# Nanobody substitutions against a Lachnospiraceae anti-sigma factor antagonist

The target, an anti-sigma factor antagonist from Lachnospiraceae: MKHAIYEVVDDRLVVHLPGEVDDHSSGRIQEETEKYLQGGGIRYMIFDFTNTSFMDSSGIGVLLGRYKRMKQLGGNVAVFGEDNRIKRILNISGIYQIMESLTK

The starting nanobody (numbered sequentially, not by an antibody scheme): QVQLVESGGALVQPGGSLRLSCAASGFTVSNSLPRWYRQAPGKEREWVAGMFVDPSRKSYEDSVKGRFTISRDDARNTVYLQMNSLKPEDTAVYYCNVFRRDFYWGQGTQVTVSS

Co-folded model of the target and the binder:
């Protein structure tokens, strides 16, 4: 809810995003996900938007930064759990051009 | 190969209770992210409840907190939604959904709350 929750499922890092993905939360998300990537064995980063109701440009920035980082490692990024409000934000911001939605 | 089959939907009076079941085959629910969604007539499908891979962690949509409980039985490979204090606005088709590598969906079970 207030903080992201991180879980590993097979070779996938699932990032359960907080209610607001903004400048307050984005730095910690970058730092914590990096720790998991440095541990090895992660081929996919999956952002779970189920409990997210708000995201601004700082949130978009961290998603883009993690995408670039995953591509450097030869991995992939995807999203799931987004409601229509978040879908619109992701569509307008261009995230769907680089990240697959697993919700469909 | 992968199948999710919901059951337990029924007509019930306001204030009543129901337990929905979602039997999984083709994979195990114990290392997955089970979820429930619902779709009311004329509305978009909405998320209701979810379990994390850590089964002690669960999350709920605000309108069902304290009334609904998601759980799973690993031995039966089944996910449940216990629905208490049901209200007419809970009327919907309820869908089981499980994430592991992809999202898998059931066909839904109808819950109707009417006096």
């Amino acid at each position: 809810m207030k903080h992201a929750i991180y879980e590993v499922v097979d070779d996938r890092l699932v990032v359960h995003l907080p209610g607001e993905v903004d400048d307050h939360s984005s730095g910690r998300i970058q730092e914590e996900t990096e720790k998991y990537l440095q541990g090895g064995g992660i081929r996919y980063m999956i952002f779970d938007f189920t409990n997210t109701s708000f995201m601004d440009s700082s949130g978009i920035g961290v998603l883009l930064g993690r995408y670039k980082r995953m591509k450097q490692l030869g991995g992939n990024v995807a999203v799931f759990g987004e409601d229509n409000r978040i879908k619109r934000i992701l569509n307008i911001s261009g995230i769907y051009q680089i990240m697959e939605s697993l919700t469909k | 190969q992968v199948q999710l089959v919901e059951s337990g939907g029924a007509l019930v009076q306001p204030g009543g209770s129901l337990r929905l079941s979602c039997a999984a085959s083709g994979f195990t629910v114990s290392n997955s992210l089970p979820r429930w969604y619902r779709q009311a007539p004329g509305k978009e499908r909405e998320w209701v409840a979810g379990m994390f891979v850590d089964p002690s962690r669960k999350s709920y949509e605000d309108s069902v907190k304290g009334r609904f409980t998601i759980s799973r039985d690993d031995a039966r490979n089944t996910v449940y939604l216990q629905m208490n204090s049901l209200k007419p606005e809970d009327t919907a088709v309820y869908y089981c959904n499980v994430f592991r590598r992809d999202f898998y969906w059931g066909q839904g079970t109808q819950v109707t709350v009417s006096s």

All structures and binding effects here are computed rather than measured, and may be mistaken.

## 1. Mutant R100V

Problem: The binder's R100, in CDR3, forms a salt bridge with target D10. Is R100V predicted to hold the target more firmly than the parent, the best design so far?

Solution: No, less firmly, so the starting design remains the parent. The mutant has no reliable modelled pose. Valine cannot pair with an acid, which may explain the loss.

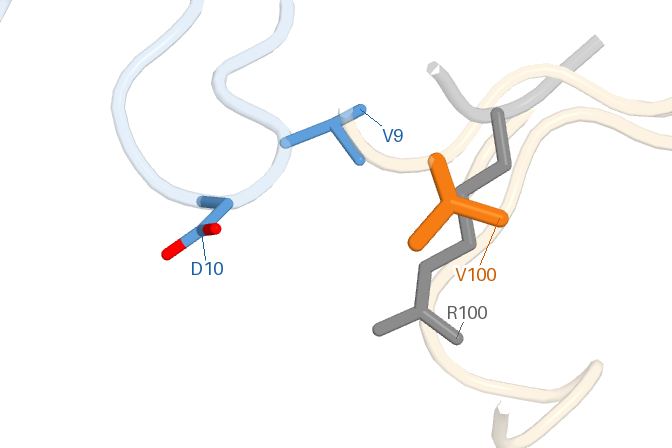
R100V near target V9 and D10, with the old side chain gray, the new one orange and target residues blue. The close-ups each come from a single predicted structure, whose polar contacts are dashed; the text goes by what most predictions agree on, which may be fewer bonds.

## 2. Mutant D54R

Problem: In CDR2, the binder's D54 makes a backbone hydrogen bond to target E7. True or false: D54R is expected to cost some binding.

Solution: False; predicted binding is about the same, and the parent stays. R54 only grazes E7, so the opposite charges apparently form no useful pair.

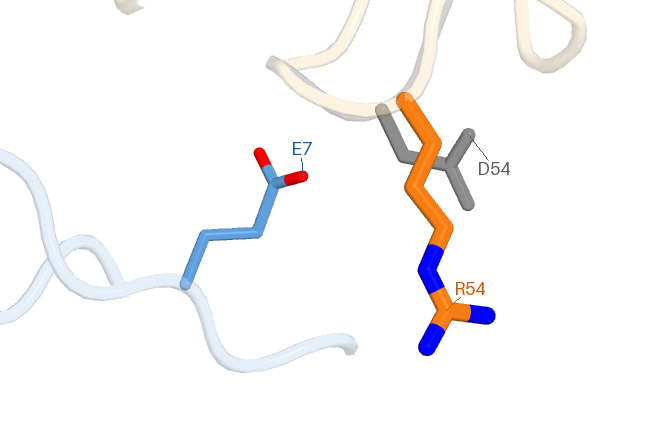
D54R beside target E7.

## 3. Mutant R101E

Problem: The binder's R101, in CDR3, lies against target R12 despite their shared charge and makes a backbone hydrogen bond to it. Is R101E a predicted gain-of-affinity substitution?

Solution: No, it reduces predicted affinity and is dropped. Its placement is uncertain. Glutamate might suit R12, but the neighbouring target acids D10 and D11 probably repel it.

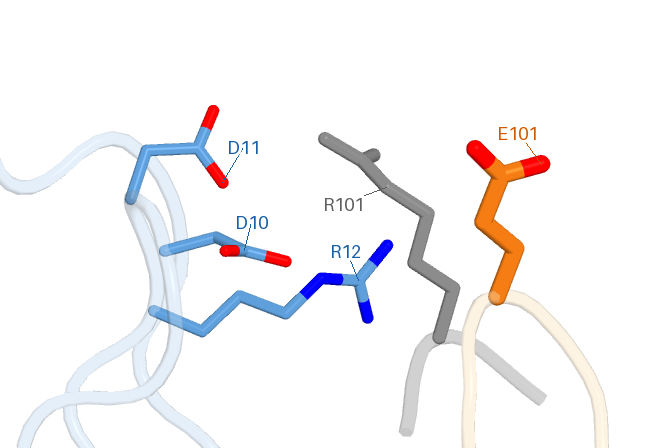
R101E laid onto the parent's pose, with target D10, D11 and R12.

## 4. Mutant P55G

Problem: The binder's P55, in CDR2, makes no lasting contact with the target. Characterise the predicted effect of P55G on binding.

Solution: Unfavourable: modelled binding suffers, and proline stays. No dependable pose emerges, and contacts do not explain the result. Flexible glycine may loosen a loop that proline holds in shape.

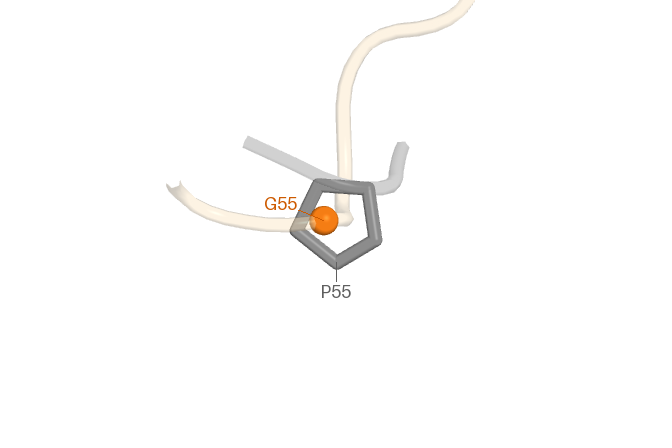
P55G, with no target residue close enough to draw.

## 5. Mutant L33Q/D54E

Problem: The binder's L33, in CDR1, rests on target H16, while its D54 has the backbone bond to target E7. Does L33Q/D54E bind more firmly than the parent in the model?

Solution: No, less firmly, and the pair is discarded. The binding arrangement is unresolved. Polar glutamine may pack less well than leucine, but this mutant cannot separate the two substitutions.

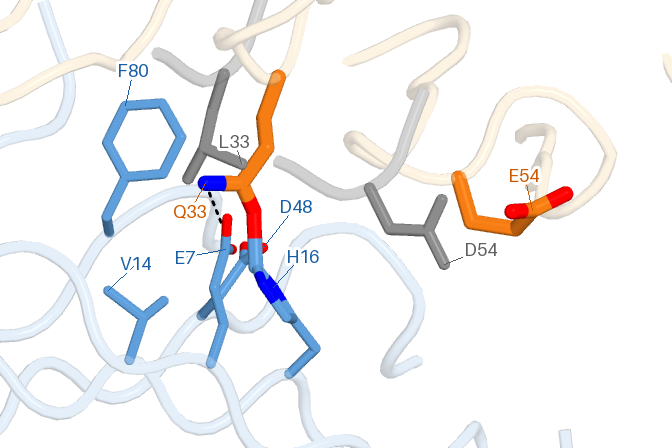
L33Q/D54E with target E7, V14, H16, D48 and F80.

## 6. Mutant F52Y

Problem: The binder's F52, in CDR2, covers I5, E7 and H16 on the target's strands. True or false: F52Y would lose some predicted binding.

Solution: False; it gains predicted binding and becomes the parent. Y52 covers the same three residues. Elsewhere, binder R101 gains a salt bridge to target D10, while binder F99 and F103 lose contact with target L102 and T103, respectively. Tyrosine keeps the ring and adds a hydroxyl that may suit this partly polar patch, though no new hydrogen bond from it appears.

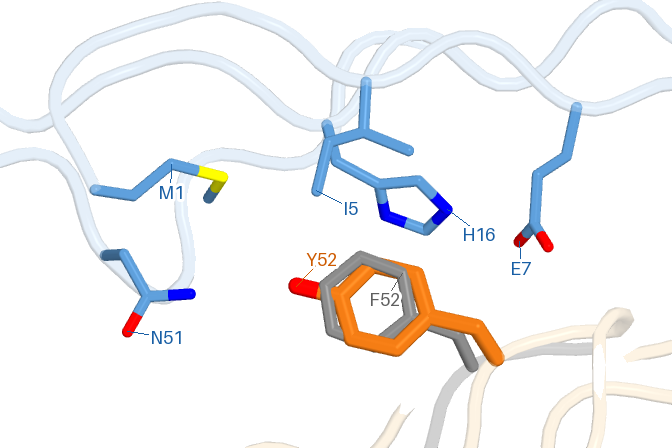
F52Y with target M1, I5, E7, H16 and N51.

## 7. Mutant N31L/F103N

Problem: The binder's N31, in CDR1, brushes target V9 and D10, and its F103, in CDR3, sits against target F80 and L102. Is N31L/F103N expected to raise affinity?

Solution: No, predicted affinity falls sharply, and neither substitution is kept. The model finds no convincing pose. Leucine may sit poorly beside D10, or asparagine beside the hydrophobic pair; either or both could be responsible.

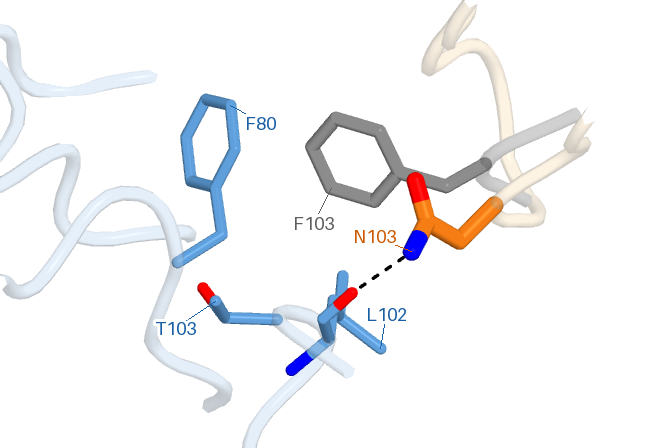
The F103N substitution with target F80, L102 and T103.

## 8. Mutant Y52I/D54V

Problem: The binder's Y52 spans target I5, E7 and H16, and its D54 bonds to E7 through the backbone. How does Y52I/D54V affect computed binding?

Solution: Very unfavourably, so the parent stands. The mutant cannot be placed with confidence. Since position 54 tolerated arginine, losing the flat ring at 52 is the likelier cause, although valine may contribute.

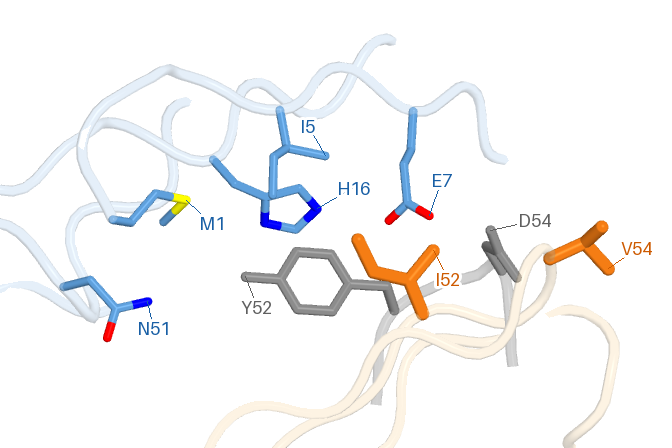
Y52I/D54V laid onto the parent's pose, with target M1, I5, E7, H16 and N51.

## 9. Mutant R57W

Problem: The binder's R57, in CDR2, leans on target I5. Is the target predicted to be held more firmly with R57W?

Solution: No, far less firmly, and arginine stays. There is no trustworthy pose to inspect. A rigid, bulky indole may not fit where arginine's flexible chain lies along I5.

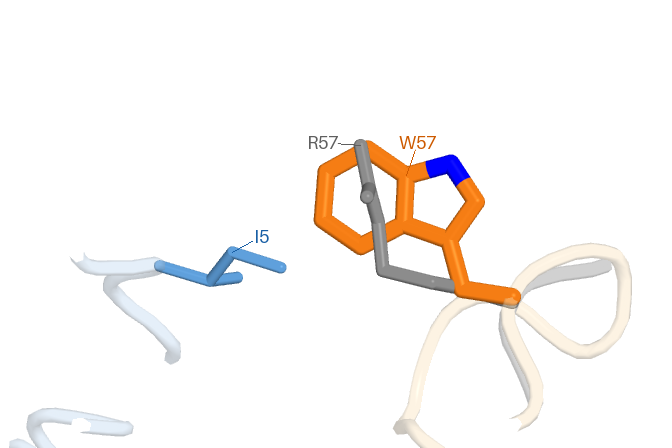
R57W beside target I5.

## 10. Mutant R101E/F103I

Problem: The binder's R101 now forms salt bridges with target D10 and D11 and keeps its backbone bond to R12. Its F103 contacts target F80 and L102. True or false: R101E/F103I costs binding in the model.

Solution: True, much predicted binding is lost, and the pair is rejected. The pose is again uncertain. R101E was already unfavourable alone and probably turns attraction to the two acids into repulsion. The share due to F103I is unknown.

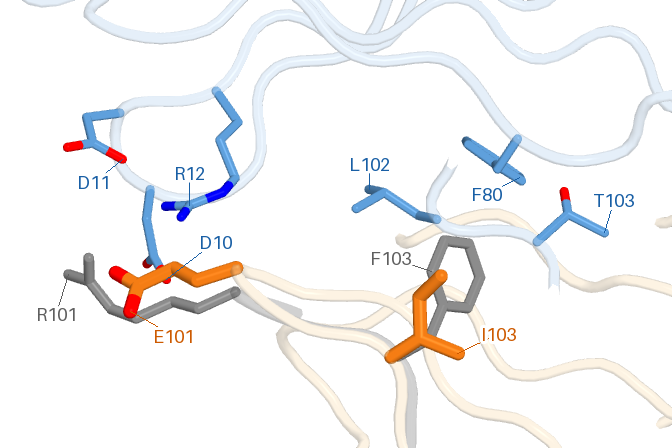
R101E/F103I laid onto the parent's pose, with target D10, D11, R12, F80, L102 and T103.

## 11. Mutant Y52H

Problem: The binder's Y52 lies across target I5, E7 and H16. Does Y52H count as a predicted gain in affinity?

Solution: No, modelled affinity drops steeply, and tyrosine stays. No clear pose results. Histidine is smaller and more polar, so this patch seems to need the larger ring of phenylalanine or tyrosine.

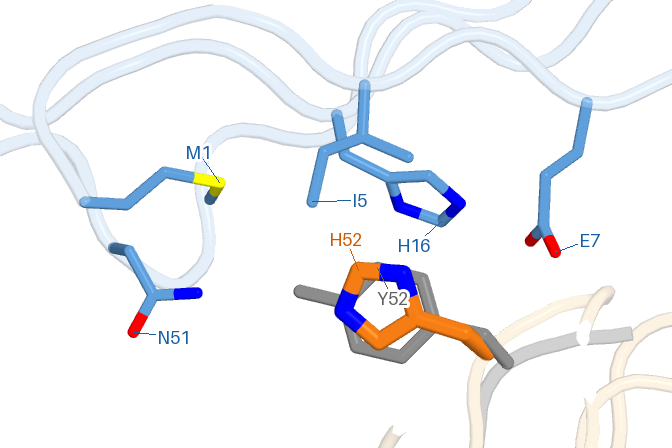
Y52H laid onto the parent's pose, with target M1, I5, E7, H16 and N51.

## 12. Mutant R101K

Problem: The binder's R101 pairs with target D10 and D11 and bonds to R12 through the backbone. Characterise the expected effect of R101K.

Solution: Neutral: predicted binding is essentially unaltered, and the parent is kept. K101 retains the backbone bond but loses both salt bridges and the close approach to R12's like charge. These changes may offset each other, or a positive charge near the acids may be enough.

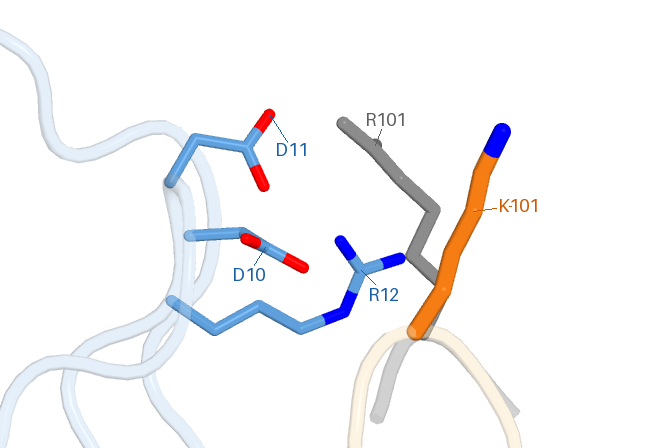
R101K with target D10, D11 and R12.

## 13. Mutant F99V

Problem: In this parent, the binder's F99, in CDR3, presses against target R12. Does F99V give a firmer predicted hold?

Solution: Yes, far firmer, and it becomes the parent. V99 nestles against target F80 and L102. Binder N31 gains a backbone hydrogen bond to target R12, and binder V53 reaches target V9.

The gain comes despite binder L33 leaving target H16, binder R100 and R101 losing their salt bridges to target D10, and R100 approaching the like-charged R12. The smaller side chain probably fits the hydrophobic patch better and lets the loops settle differently.

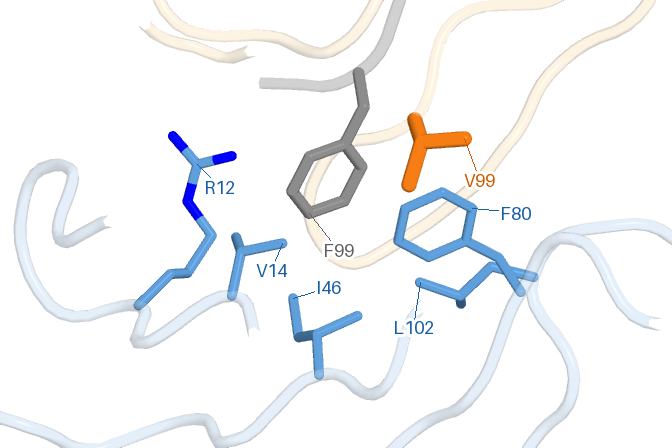
F99V with target R12, V14, I46, F80 and L102.

## 14. Mutant V53I/F103S

Problem: The binder's V53, in CDR2, touches target E7 and V9 and makes a backbone hydrogen bond to E7. Its F103 now rests on target L102 and K104. True or false: V53I/F103S is predicted to weaken binding.

Solution: False; predicted binding improves greatly, making this the parent. I53 keeps valine's contacts. S103 still touches L102 and adds a hydrogen bond to its backbone, while binder V99 loses contact with L102. Isoleucine may fill space better and serine may anchor the target's tail, but neither can be credited alone.

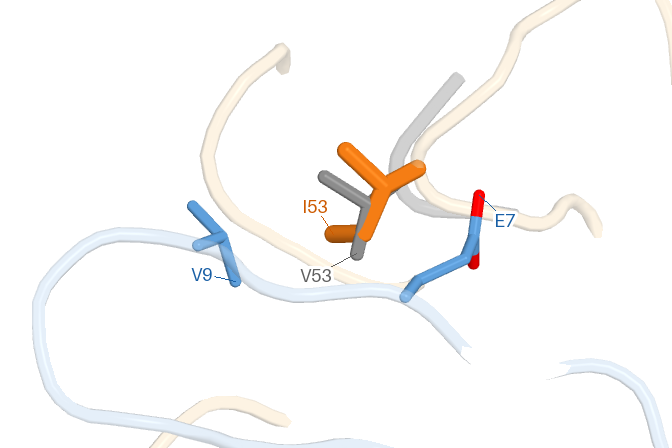
The V53I substitution with target E7 and V9.

## 15. Mutant R35L

Problem: The binder's R35, in CDR1, hydrogen-bonds to target T50 and lies against F80. Should R35L be expected to improve affinity?

Solution: No, it greatly reduces predicted affinity and is dropped. The modelled placement is unreliable. Leucine could offer hydrophobic contact, but it lacks arginine's reach and cannot supply the hydrogen bond, which probably matters here.

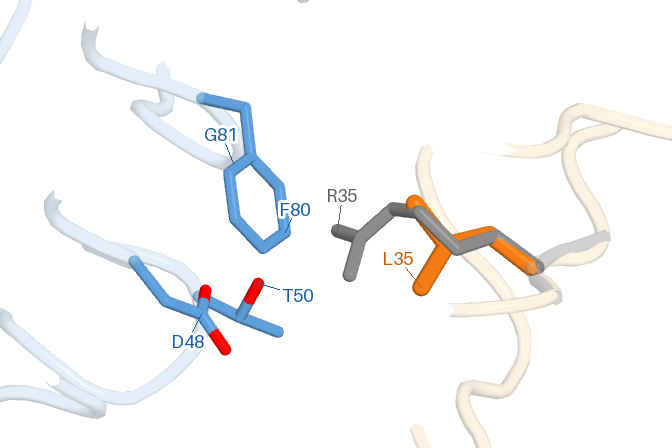
R35L laid onto the parent's pose, with target D48, T50, F80 and G81.

## 16. Mutant D54E

Problem: The binder's D54 still makes its backbone hydrogen bond to target E7. What does D54E alone do to modelled binding?

Solution: Its predicted effect is about neutral, so the parent stays. E54 preserves the bond, which seems not to require one particular side chain. This points to L33Q as the likelier cause of the loss in mutant 5, although that parent was different.

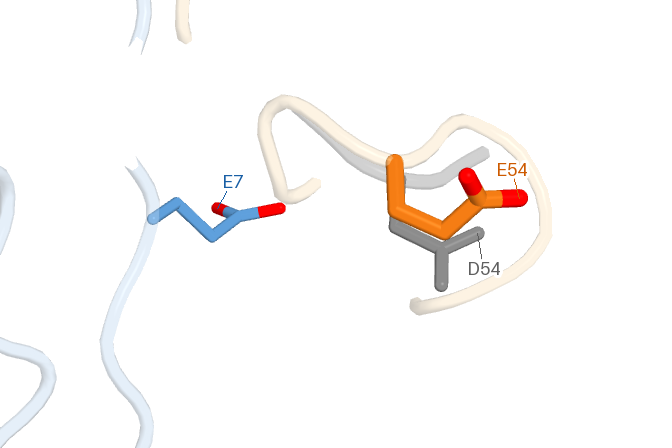
D54E beside target E7.

## What does this target want from a binder?

The best design is mutant 14, which carries F52Y/V53I/F99V/F103S and is predicted to bind far better than the start, with a confidently modelled interface: QVQLVESGGALVQPGGSLRLSCAASGFTVSNSLPRWYRQAPGKEREWVAGMYIDPSRKSYEDSVKGRFTISRDDARNTVYLQMNSLKPEDTAVYYCNVVRRDSYWGQGTQVTVSS

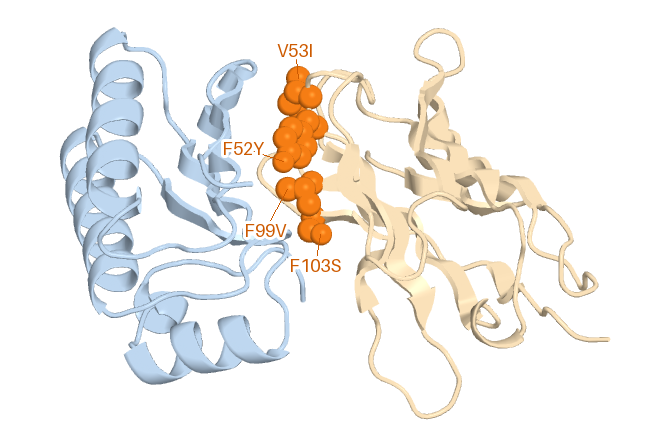
The final complex, with the target pale blue, the binder pale orange and side chains that differ from the start as orange spheres.

Along the target's I5, E7, V9 and H16, the predictions favor tyrosine at binder position 52, a branched hydrophobic residue at 53 and arginine over tryptophan at 57. Binder positions 53 and 54 make backbone bonds to E7, and 54 accepts aspartate, glutamate or arginine.

Around target F80, they favor compact valine at binder position 99 and arginine at 35, which also bonds to target T50. Binder L33 ends up against target V14 and F80, and binder W47 against T50. Serine at binder position 103 bonds to the backbone of target L102, though its benefit is seen only together with I53.

Near target D10, D11 and R12, they favor arginine or lysine at binder position 101, with binder N31 making a backbone bond to R12.

The binder substitutions to avoid, on these predictions, are an acid at 101, histidine and probably isoleucine at 52, leucine at 35, tryptophan at 57, glycine at 55 and, at least in the starting design, valine at 100.